The target is Gar1, a putative small nucleolar ribonucleoprotein component from Thermococci: MKRLGRVSHYAKQGFLIIRTNWVPSLNDRVVDKDLTFVGIIKDVFGPVKAPFVAVKPRVKKPESYVGSVLYVDNRNRKKGKETRPKKRRSRRPTPKRRG

We start from this antibody Fv, its heavy chain (HC) and light chain (LC) each numbered sequentially: VH: EVQLVQSGAEVKKPGSSVKVSCKASGGTFSTYYFSWVRQAPGQGLEWMGAIIAISGTTNYAQKFQGRVTITADESTSTAYMELSSLRSEDTAVYYCAREPGGRYDLDYWGQGTLVTVSS VL: NFMLTQPHSVSESPGKTVTISCTRSSGSIGISGVQWYQQRPGSAPTTVIYENNERPSGVPDRFSGSIDSSSNSASLTISGLKTEDEADYYCQSDGSRGTYMIFGGGTKLTVL

Computed backbone of the complex, before any changes:
Amino acid sequence: MKRLGRVSHYAKQGFLIIRTNWVPSLNDRVVDKDLTFVGIIKDVFGPVKAPFVAVKPRVKKPESYVGSVLYVDNRNRKKGKETRPKKRRSRRPTPKRRG
Amino acid sequence: EVQLVQSGAEVKKPGSSVKVSCKASGGTFSTYYFSWVRQAPGQGLEWMGAIIAISGTTNYAQKFQGRVTITADESTSTAYMELSSLRSEDTAVYYCAREPGGRYDLDYWGQGTLVTVSS
Amino acid sequence: NFMLTQPHSVSESPGKTVTISCTRSSGSIGISGVQWYQQRPGSAPTTVIYENNERPSGVPDRFSGSIDSSSNSASLTISGLKTEDEADYYCQSDGSRGTYMIFGGGTKLTVL
Repeated sequence: MKRLGRVSHYAKQGFLIIRTNWVPSLNDRVVDKDLTFVGIIKDVFGPVKAPFVAVKPRVKKPESYVGSVLYVDNRNRKKGKETRPKKRRSRRPTPKRRG
Repeated sequence: EVQLVQSGAEVKKPGSSVKVSCKASGGTFSTYYFSWVRQAPGQGLEWMGAIIAISGTTNYAQKFQGRVTITADESTSTAYMELSSLRSEDTAVYYCAREPGGRYDLDYWGQGTLVTVSS
Repeated sequence: NFMLTQPHSVSESPGKTVTISCTRSSGSIGISGVQWYQQRPGSAPTTVIYENNERPSGVPDRFSGSIDSSSNSASLTISGLKTEDEADYYCQSDGSRGTYMIFGGGTKLTVL
């Protein structure tokens, strides 16, 4: 689990916007510090040293995450393995419900 | 270069309010987390709260909930902290500080504003 | 909410090594990251360690940070002490998804 950054706002287009200091991969899974699944990275834009990350949320009340620090959960990503038919553990897309 | 310049020292009476300003220059304002931290004479650092200007999202330390109001003006790149119902123990240097993106330390600090509460 | 507890003061001689502790009262230390700040009299704090053990550019490598999960504590270690290291040192960590910042009580370092 690698720290991504603080959510600055929830954009009109339905994305959580995060300022970070490194370039994550598109479709990376985003979690909170308790490993609750929050959403998926759909865009990375701005300067390479201080990019913005757009996260498509999978939680019921995404605006509640504004100001929170979120993380990339990269434990399920393949590294250097191209041909191995290995069942990868995926996180259930269970949006966090906020009342 | 990022700079945070705060308003000048103030002397206040008990029961009044103070509003301290923090003008940011040399970088983006609206998307960063701006914190207010105070330090009473001879005492430690105490986080009071923070704002993200673009969303208007505020978070306050429980000790100050109900007495502190933090606001921001995107057009002037200025954050404000207002503390009400002042008491002598509110005498302190008040700092604004900003975190860098992707890191969580307070890397940029204002010069501090001394607020003295006396009768 | 949690507290970060530091010793009130520590002292050591030039050239020696000092360690300043920071113990977290609840929840695991280091998960949200521990920052360390140096503050000289009359000045704003400056970061010497962020994210448990990282040094900002310009901070000498004689400053190091560490986490001890068994005691639920962080430590700032300063080796090769210099008189200019005499300052107050604060640990800091976050709570509630990183929205709140908590400072330790601070440690006065005297270099004798």

All structures and binding effects here are computed rather than measured, and they may be mistaken.

In our first design, HC Thr31→Ile with HC Tyr33→Phe, the predicted interaction with the target is weakened. Ile31 still lies against Gar1's Ser8 and Phe52, and Phe33 against its Arg6, but HC Tyr32 loses touch with target Arg19. Each substitution removes a hydroxyl, so polarity may matter here.

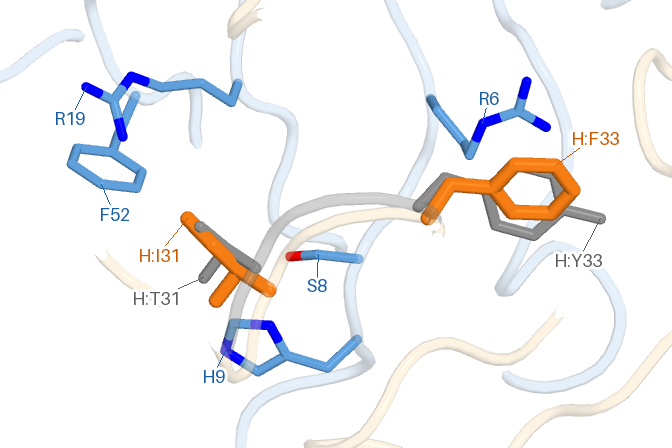
HC Thr31→Ile and Tyr33→Phe are shown with Gar1's Arg6, Ser8, Arg19 and Phe52, old side chains in gray, new in orange and target residues in blue. In every panel, a dashed line is a polar contact in that particular model; the text follows the consensus of the predictions, so the two can differ.

The binder bearing HC Tyr33→Asp and HC Gly102→Tyr is predicted to stick far worse than the incumbent, our best design so far. It cannot be placed reliably on Gar1, so we have no new contacts to read. Removing the ring that rests on target Arg6 is one possible cost.

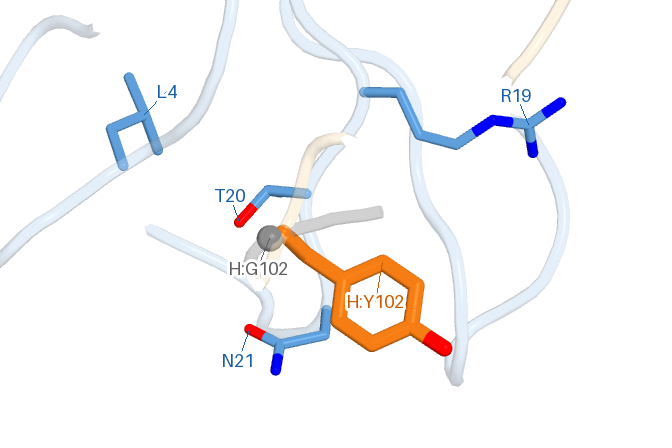
HC Gly102→Tyr is overlaid on the earlier pose, beside Gar1's Leu4, Arg19, Thr20 and Asn21.

Computed binding strength for HC Thr31→Trp with HC Gly102→Tyr seems lower than for the incumbent. Where glycine only grazes Gar1, Tyr102 lies against Arg19, Thr20 and Ala50 and makes a backbone hydrogen bond to Asn21. But Trp31 trades target Ser8 for Arg19, and HC Tyr32, Ile52 and Ser55 each lose contact with a target residue, which may outweigh the gains.

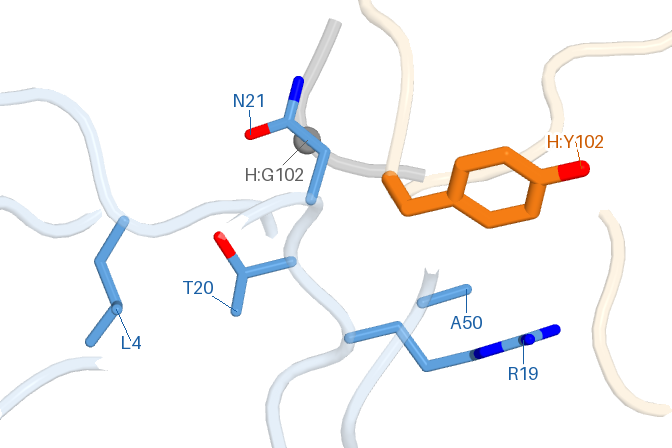
HC Gly102→Tyr appears with Gar1's Arg19, Thr20, Asn21 and Ala50.

With LC Arg97→Met and LC Thr99→Leu, the modelled interaction is preserved. Met97 keeps the backbone hydrogen bond to target Val69 and also reaches Asp32 and Lys33, while Leu99 sits on target Gly67 as threonine does. The extra hydrophobic surface apparently buys little, and we keep the starting design.

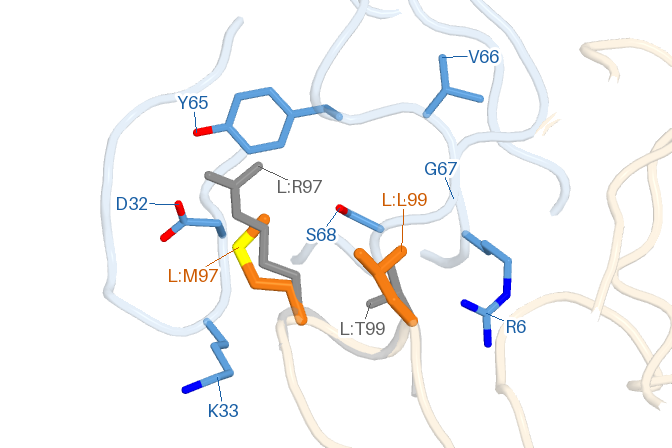
LC Arg97→Met and Thr99→Leu are drawn with Gar1's Asp32, Lys33, Tyr65 and Gly67.

A binder carrying LC Arg97→Glu and LC Met101→Asp is expected to hold on far worse than the incumbent, and no dependable complex emerges. Originally, Arg97 lies along Gar1's Tyr65 and Ser68, and Met101 just brushes its Arg6. Evidently, adding acids is not enough to suit an arginine-rich surface.

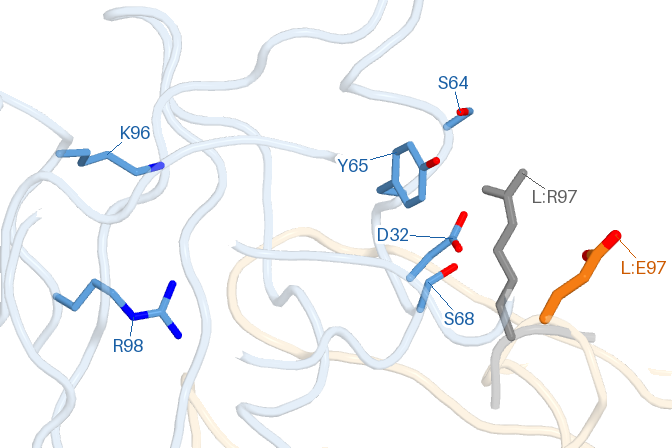
LC Arg97→Glu is shown with Gar1's Asp32, Ser64, Tyr65 and Ser68.

For HC Tyr33→Leu with LC Gly33→Ile, predicted binding is far weaker than the incumbent's, and the geometry is uncertain. The pair takes the aromatic ring off target Arg6 and adds a branched side chain near target Arg3. Either could be responsible.

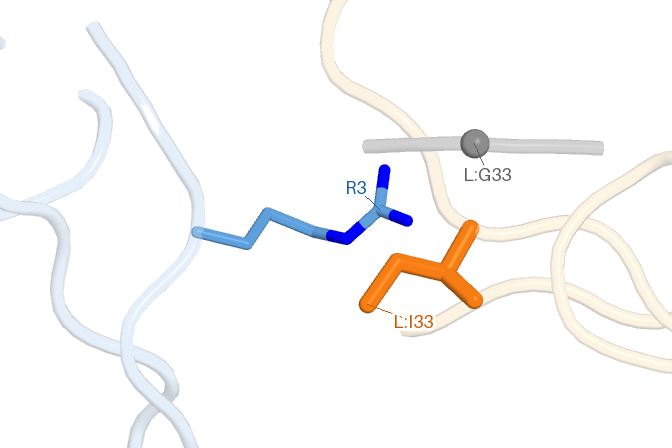
LC Gly33→Ile appears beside Gar1's Arg3.

In the design with HC Tyr32→Arg and HC Tyr104→Phe, the computed interaction is greatly weakened, leaving no trustworthy structure. The original tyrosines touch Gar1's Arg19 and Arg3, respectively. Repulsion between the new arginine and Arg19 is plausible, but we cannot separate it from the lost hydroxyl at 104.

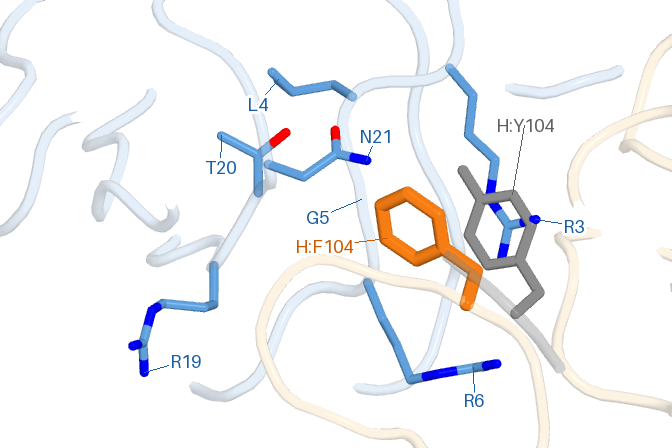
HC Tyr104→Phe is drawn with Gar1's Arg3, Leu4, Arg6 and Arg19.

The binder bearing HC Glu99→Trp and LC Thr99→Asn is predicted to stick far worse than the incumbent, and its placement is unresolved. Glu99 forms a salt bridge with target Arg6, which tryptophan cannot do. That is the likelier loss, although threonine's contact with target Gly67 is also at stake.

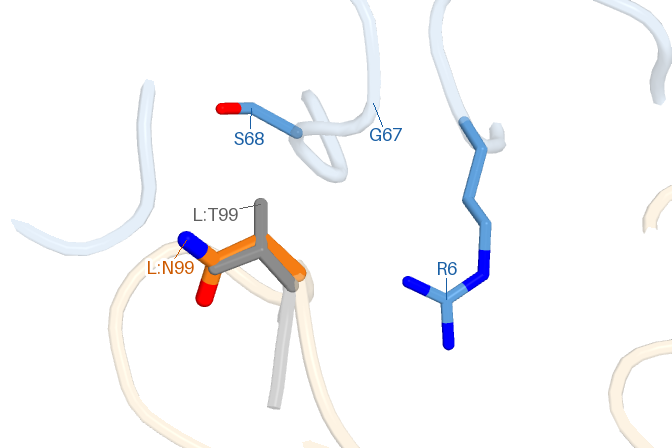
LC Thr99→Asn is shown with Gar1's Arg6, Gly67 and Ser68.

Modelled binding strength for HC Gly102→Trp with LC Glu51→Lys seems level with the incumbent's. Tryptophan settles against Gar1's Arg19, Thr20 and Asn21, while lysine gives up the salt bridge to its Arg3. A gain may be cancelling a loss, and neither substitution is kept.

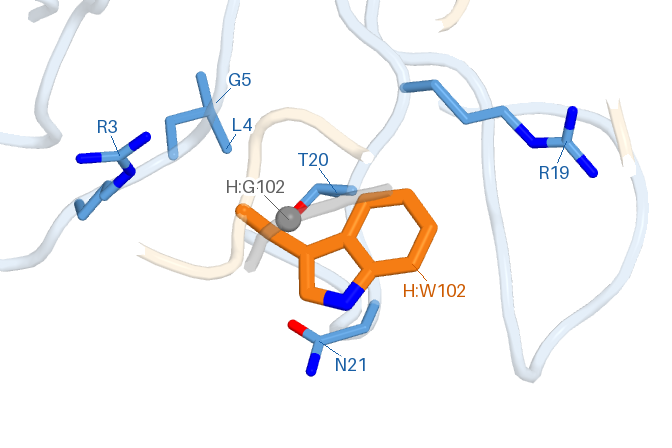
HC Gly102→Trp appears with Gar1's Arg3, Arg19, Thr20 and Asn21.

With HC Gly101→Phe and LC Thr99→Arg, the predicted interaction is greatly strengthened. Phenylalanine covers Gar1's Arg19 and Thr20, which glycine hardly reaches. Arginine exchanges threonine's contact with target Gly67 for hydrogen bonds to Ser68 and the backbone of Ser64. Both may help by spanning gaps, and this design becomes the incumbent.

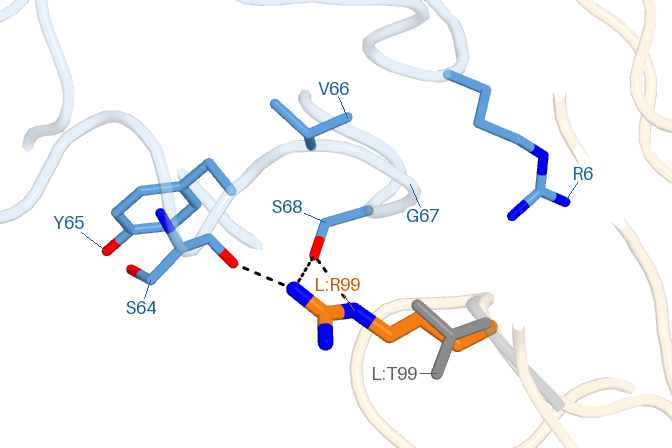
LC Thr99→Arg is drawn with Gar1's Ser64, Gly67 and Ser68.

Add HC Thr31→Asn and HC Phe101→Asp, and the binder is expected to stick far worse than this new incumbent, with no convincing fit to inspect. In the incumbent, Thr31 hydrogen-bonds to target Arg19 and Phe101 leans on it. An acid may be a poor replacement for that ring, even beside an arginine.

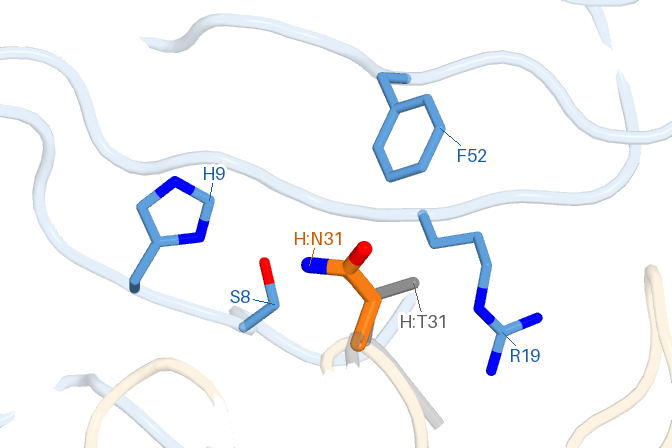
HC Thr31→Asn is shown with Gar1's Ser8, His9, Arg19 and Phe52.

Computed binding strength for LC Ser32→Phe with LC Glu51→Asp seems higher than for the incumbent. Position 32 gives up a backbone hydrogen bond to target Arg3 and lays its ring against Lys33, whose long aliphatic stem can suit an aromatic partner. The shorter Asp51 retains the salt bridge to Arg3. We cannot divide the credit, and both go forward.

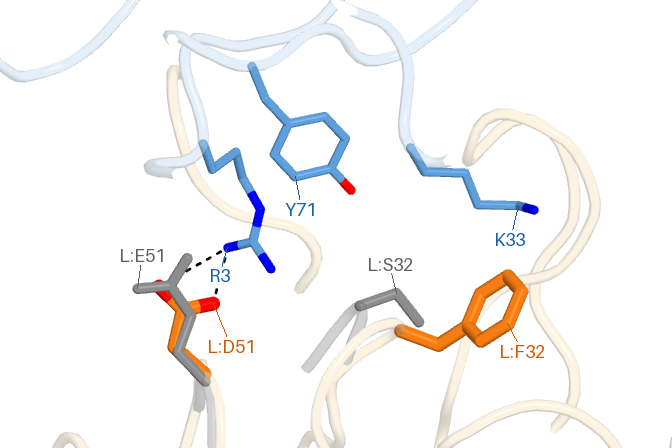
LC Ser32→Phe and Glu51→Asp appear with Gar1's Arg3, Lys33 and Tyr71.

In the design with HC Ser30→Gly and HC Gly102→Asn, the modelled interaction is greatly weakened. Position 30 has no stable contact either way, and Asn102 gains hydrogen bonds to Gar1's Arg3, Thr20 and Asn21. However, HC Thr31 lets go of target Arg19, and LC Phe32 swaps its packing against Lys33 for a backbone hydrogen bond. These shifts do not readily explain so large a drop.

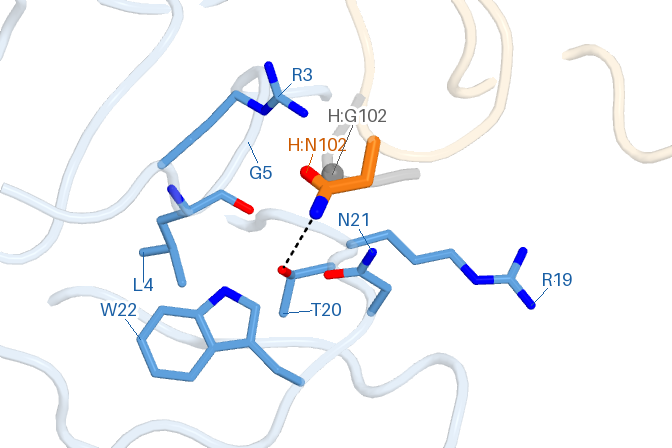
HC Gly102→Asn is drawn with Gar1's Arg3, Arg19, Thr20 and Asn21.

The binder bearing HC Glu99→Asp and HC Phe101→Asp is predicted to hold far worse than the incumbent, and how it would sit is unclear. The shorter acid at 99 may struggle to reach target Arg6, and once again we lose the ring over Arg19 and Thr20.

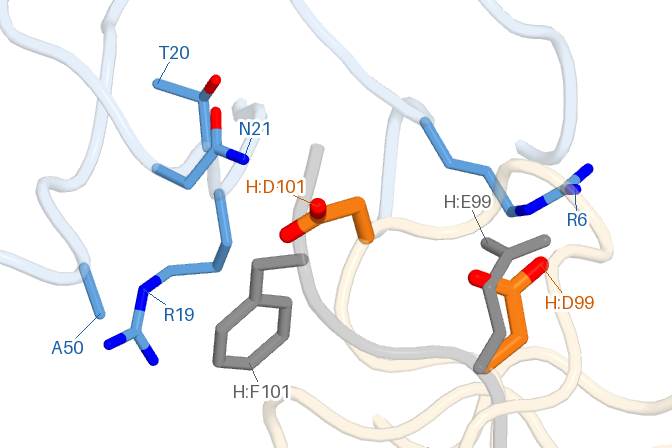
HC Glu99→Asp and Phe101→Asp are overlaid on the earlier pose, beside Gar1's Arg6, Arg19 and Thr20.

For HC Tyr33→Trp with LC Asp51→Glu, expected binding is about level with the incumbent, which stays. Tryptophan remains on target Arg6 and extends to Gly67, and glutamate keeps the bridge to Arg3. Perhaps offsetting the added contact, HC Thr31 leaves target Ser8 and HC Ile52 leaves Arg6.

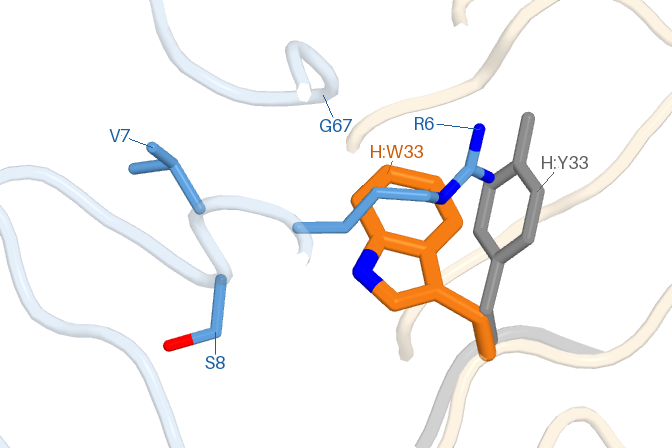
HC Tyr33→Trp is shown with Gar1's Arg6, Ser8 and Gly67.

With LC Phe32→Arg and LC Asp51→Glu, the predicted interaction is weakened. Arg32 still touches target Lys33, but now two positive charges sit close together. Glu51 maintains the Arg3 salt bridge and is tolerated in the previous design, so repulsion at 32 is the more likely cause.

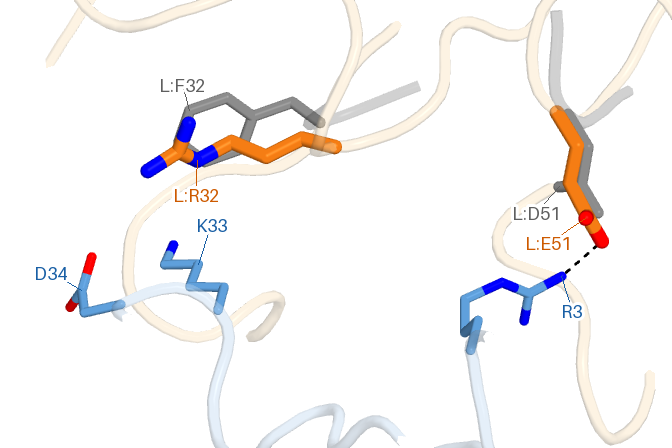
LC Phe32→Arg and Asp51→Glu appear with Gar1's Arg3, Lys33 and Asp34.

The binder bearing HC Thr57→Tyr and HC Tyr104→Gln is computed to stick better than the incumbent, and replaces it. Tyr57 extends threonine's contact with target Val66 to include Gly67. Gln104 stays against Gar1's Arg3 and Val69, trading a hydrogen bond to Tyr71 for one to Arg3, and LC Arg99 gains one to the Val66 backbone. Broader packing, rearranged hydrogen bonds or both could account for the gain.

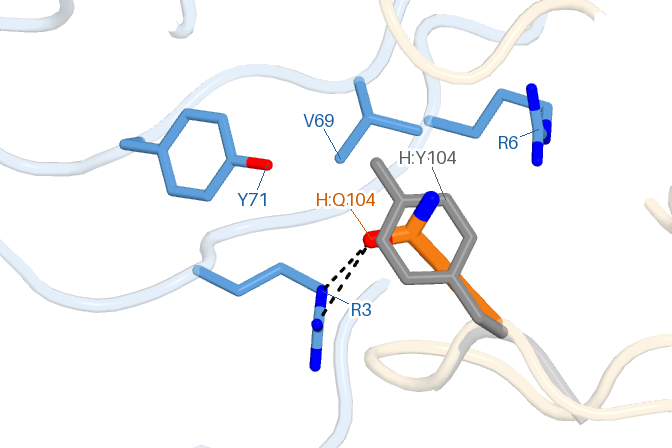
HC Tyr104→Gln is drawn with Gar1's Arg3, Val69 and Tyr71.

That design is our best overall, predicted to bind far better than the start. It carries HC Thr57→Tyr, Gly101→Phe and Tyr104→Gln, with LC Ser32→Phe, Glu51→Asp and Thr99→Arg: VH: EVQLVQSGAEVKKPGSSVKVSCKASGGTFSTYYFSWVRQAPGQGLEWMGAIIAISGYTNYAQKFQGRVTITADESTSTAYMELSSLRSEDTAVYYCAREPFGRQDLDYWGQGTLVTVSS VL: NFMLTQPHSVSESPGKTVTISCTRSSGSIGIFGVQWYQQRPGSAPTTVIYDNNERPSGVPDRFSGSIDSSSNSASLTISGLKTEDEADYYCQSDGSRGRYMIFGGGTKLTVL

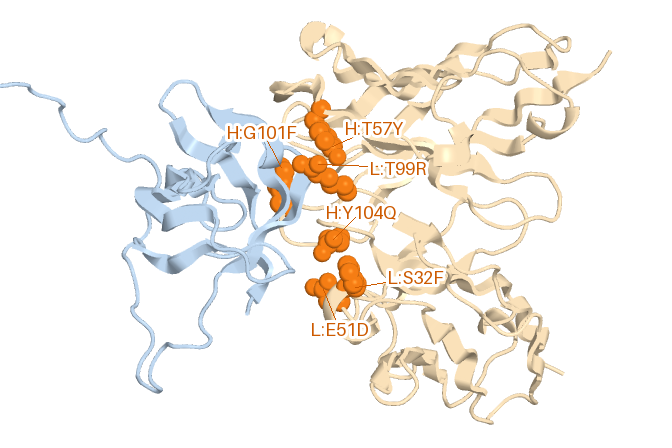
The final complex shows Gar1 in pale blue and the binder in pale orange, with substituted side chains as orange spheres.

So what does Gar1 want? The predictions favor meeting its arginines with well-placed acids and rings: HC Glu99 and tyrosine or tryptophan at HC 33 for Arg6, an acid at LC 51 alongside HC Gln104 for Arg3, and HC Phe101 with the small, polar HC Thr31 for Arg19. Along the target's Ser64 to Val69 stretch, they favor a ring at HC 57, a long hydrogen-bond donor at LC 99 and the backbone pairing of LC 97. A ring at LC 32 suits target Lys33, while HC Ile52, Ile54 and Ser55, never varied, cover the region around Ser8 and His9.

They lean against a positive charge facing Lys33, a nonaromatic residue at HC 33, aspartate at HC 101 and replacing HC Glu99, and no design that enlarges HC Gly102 comes out ahead despite any added contacts. Because every substitution arrives with a partner, each of these preferences remains an inference.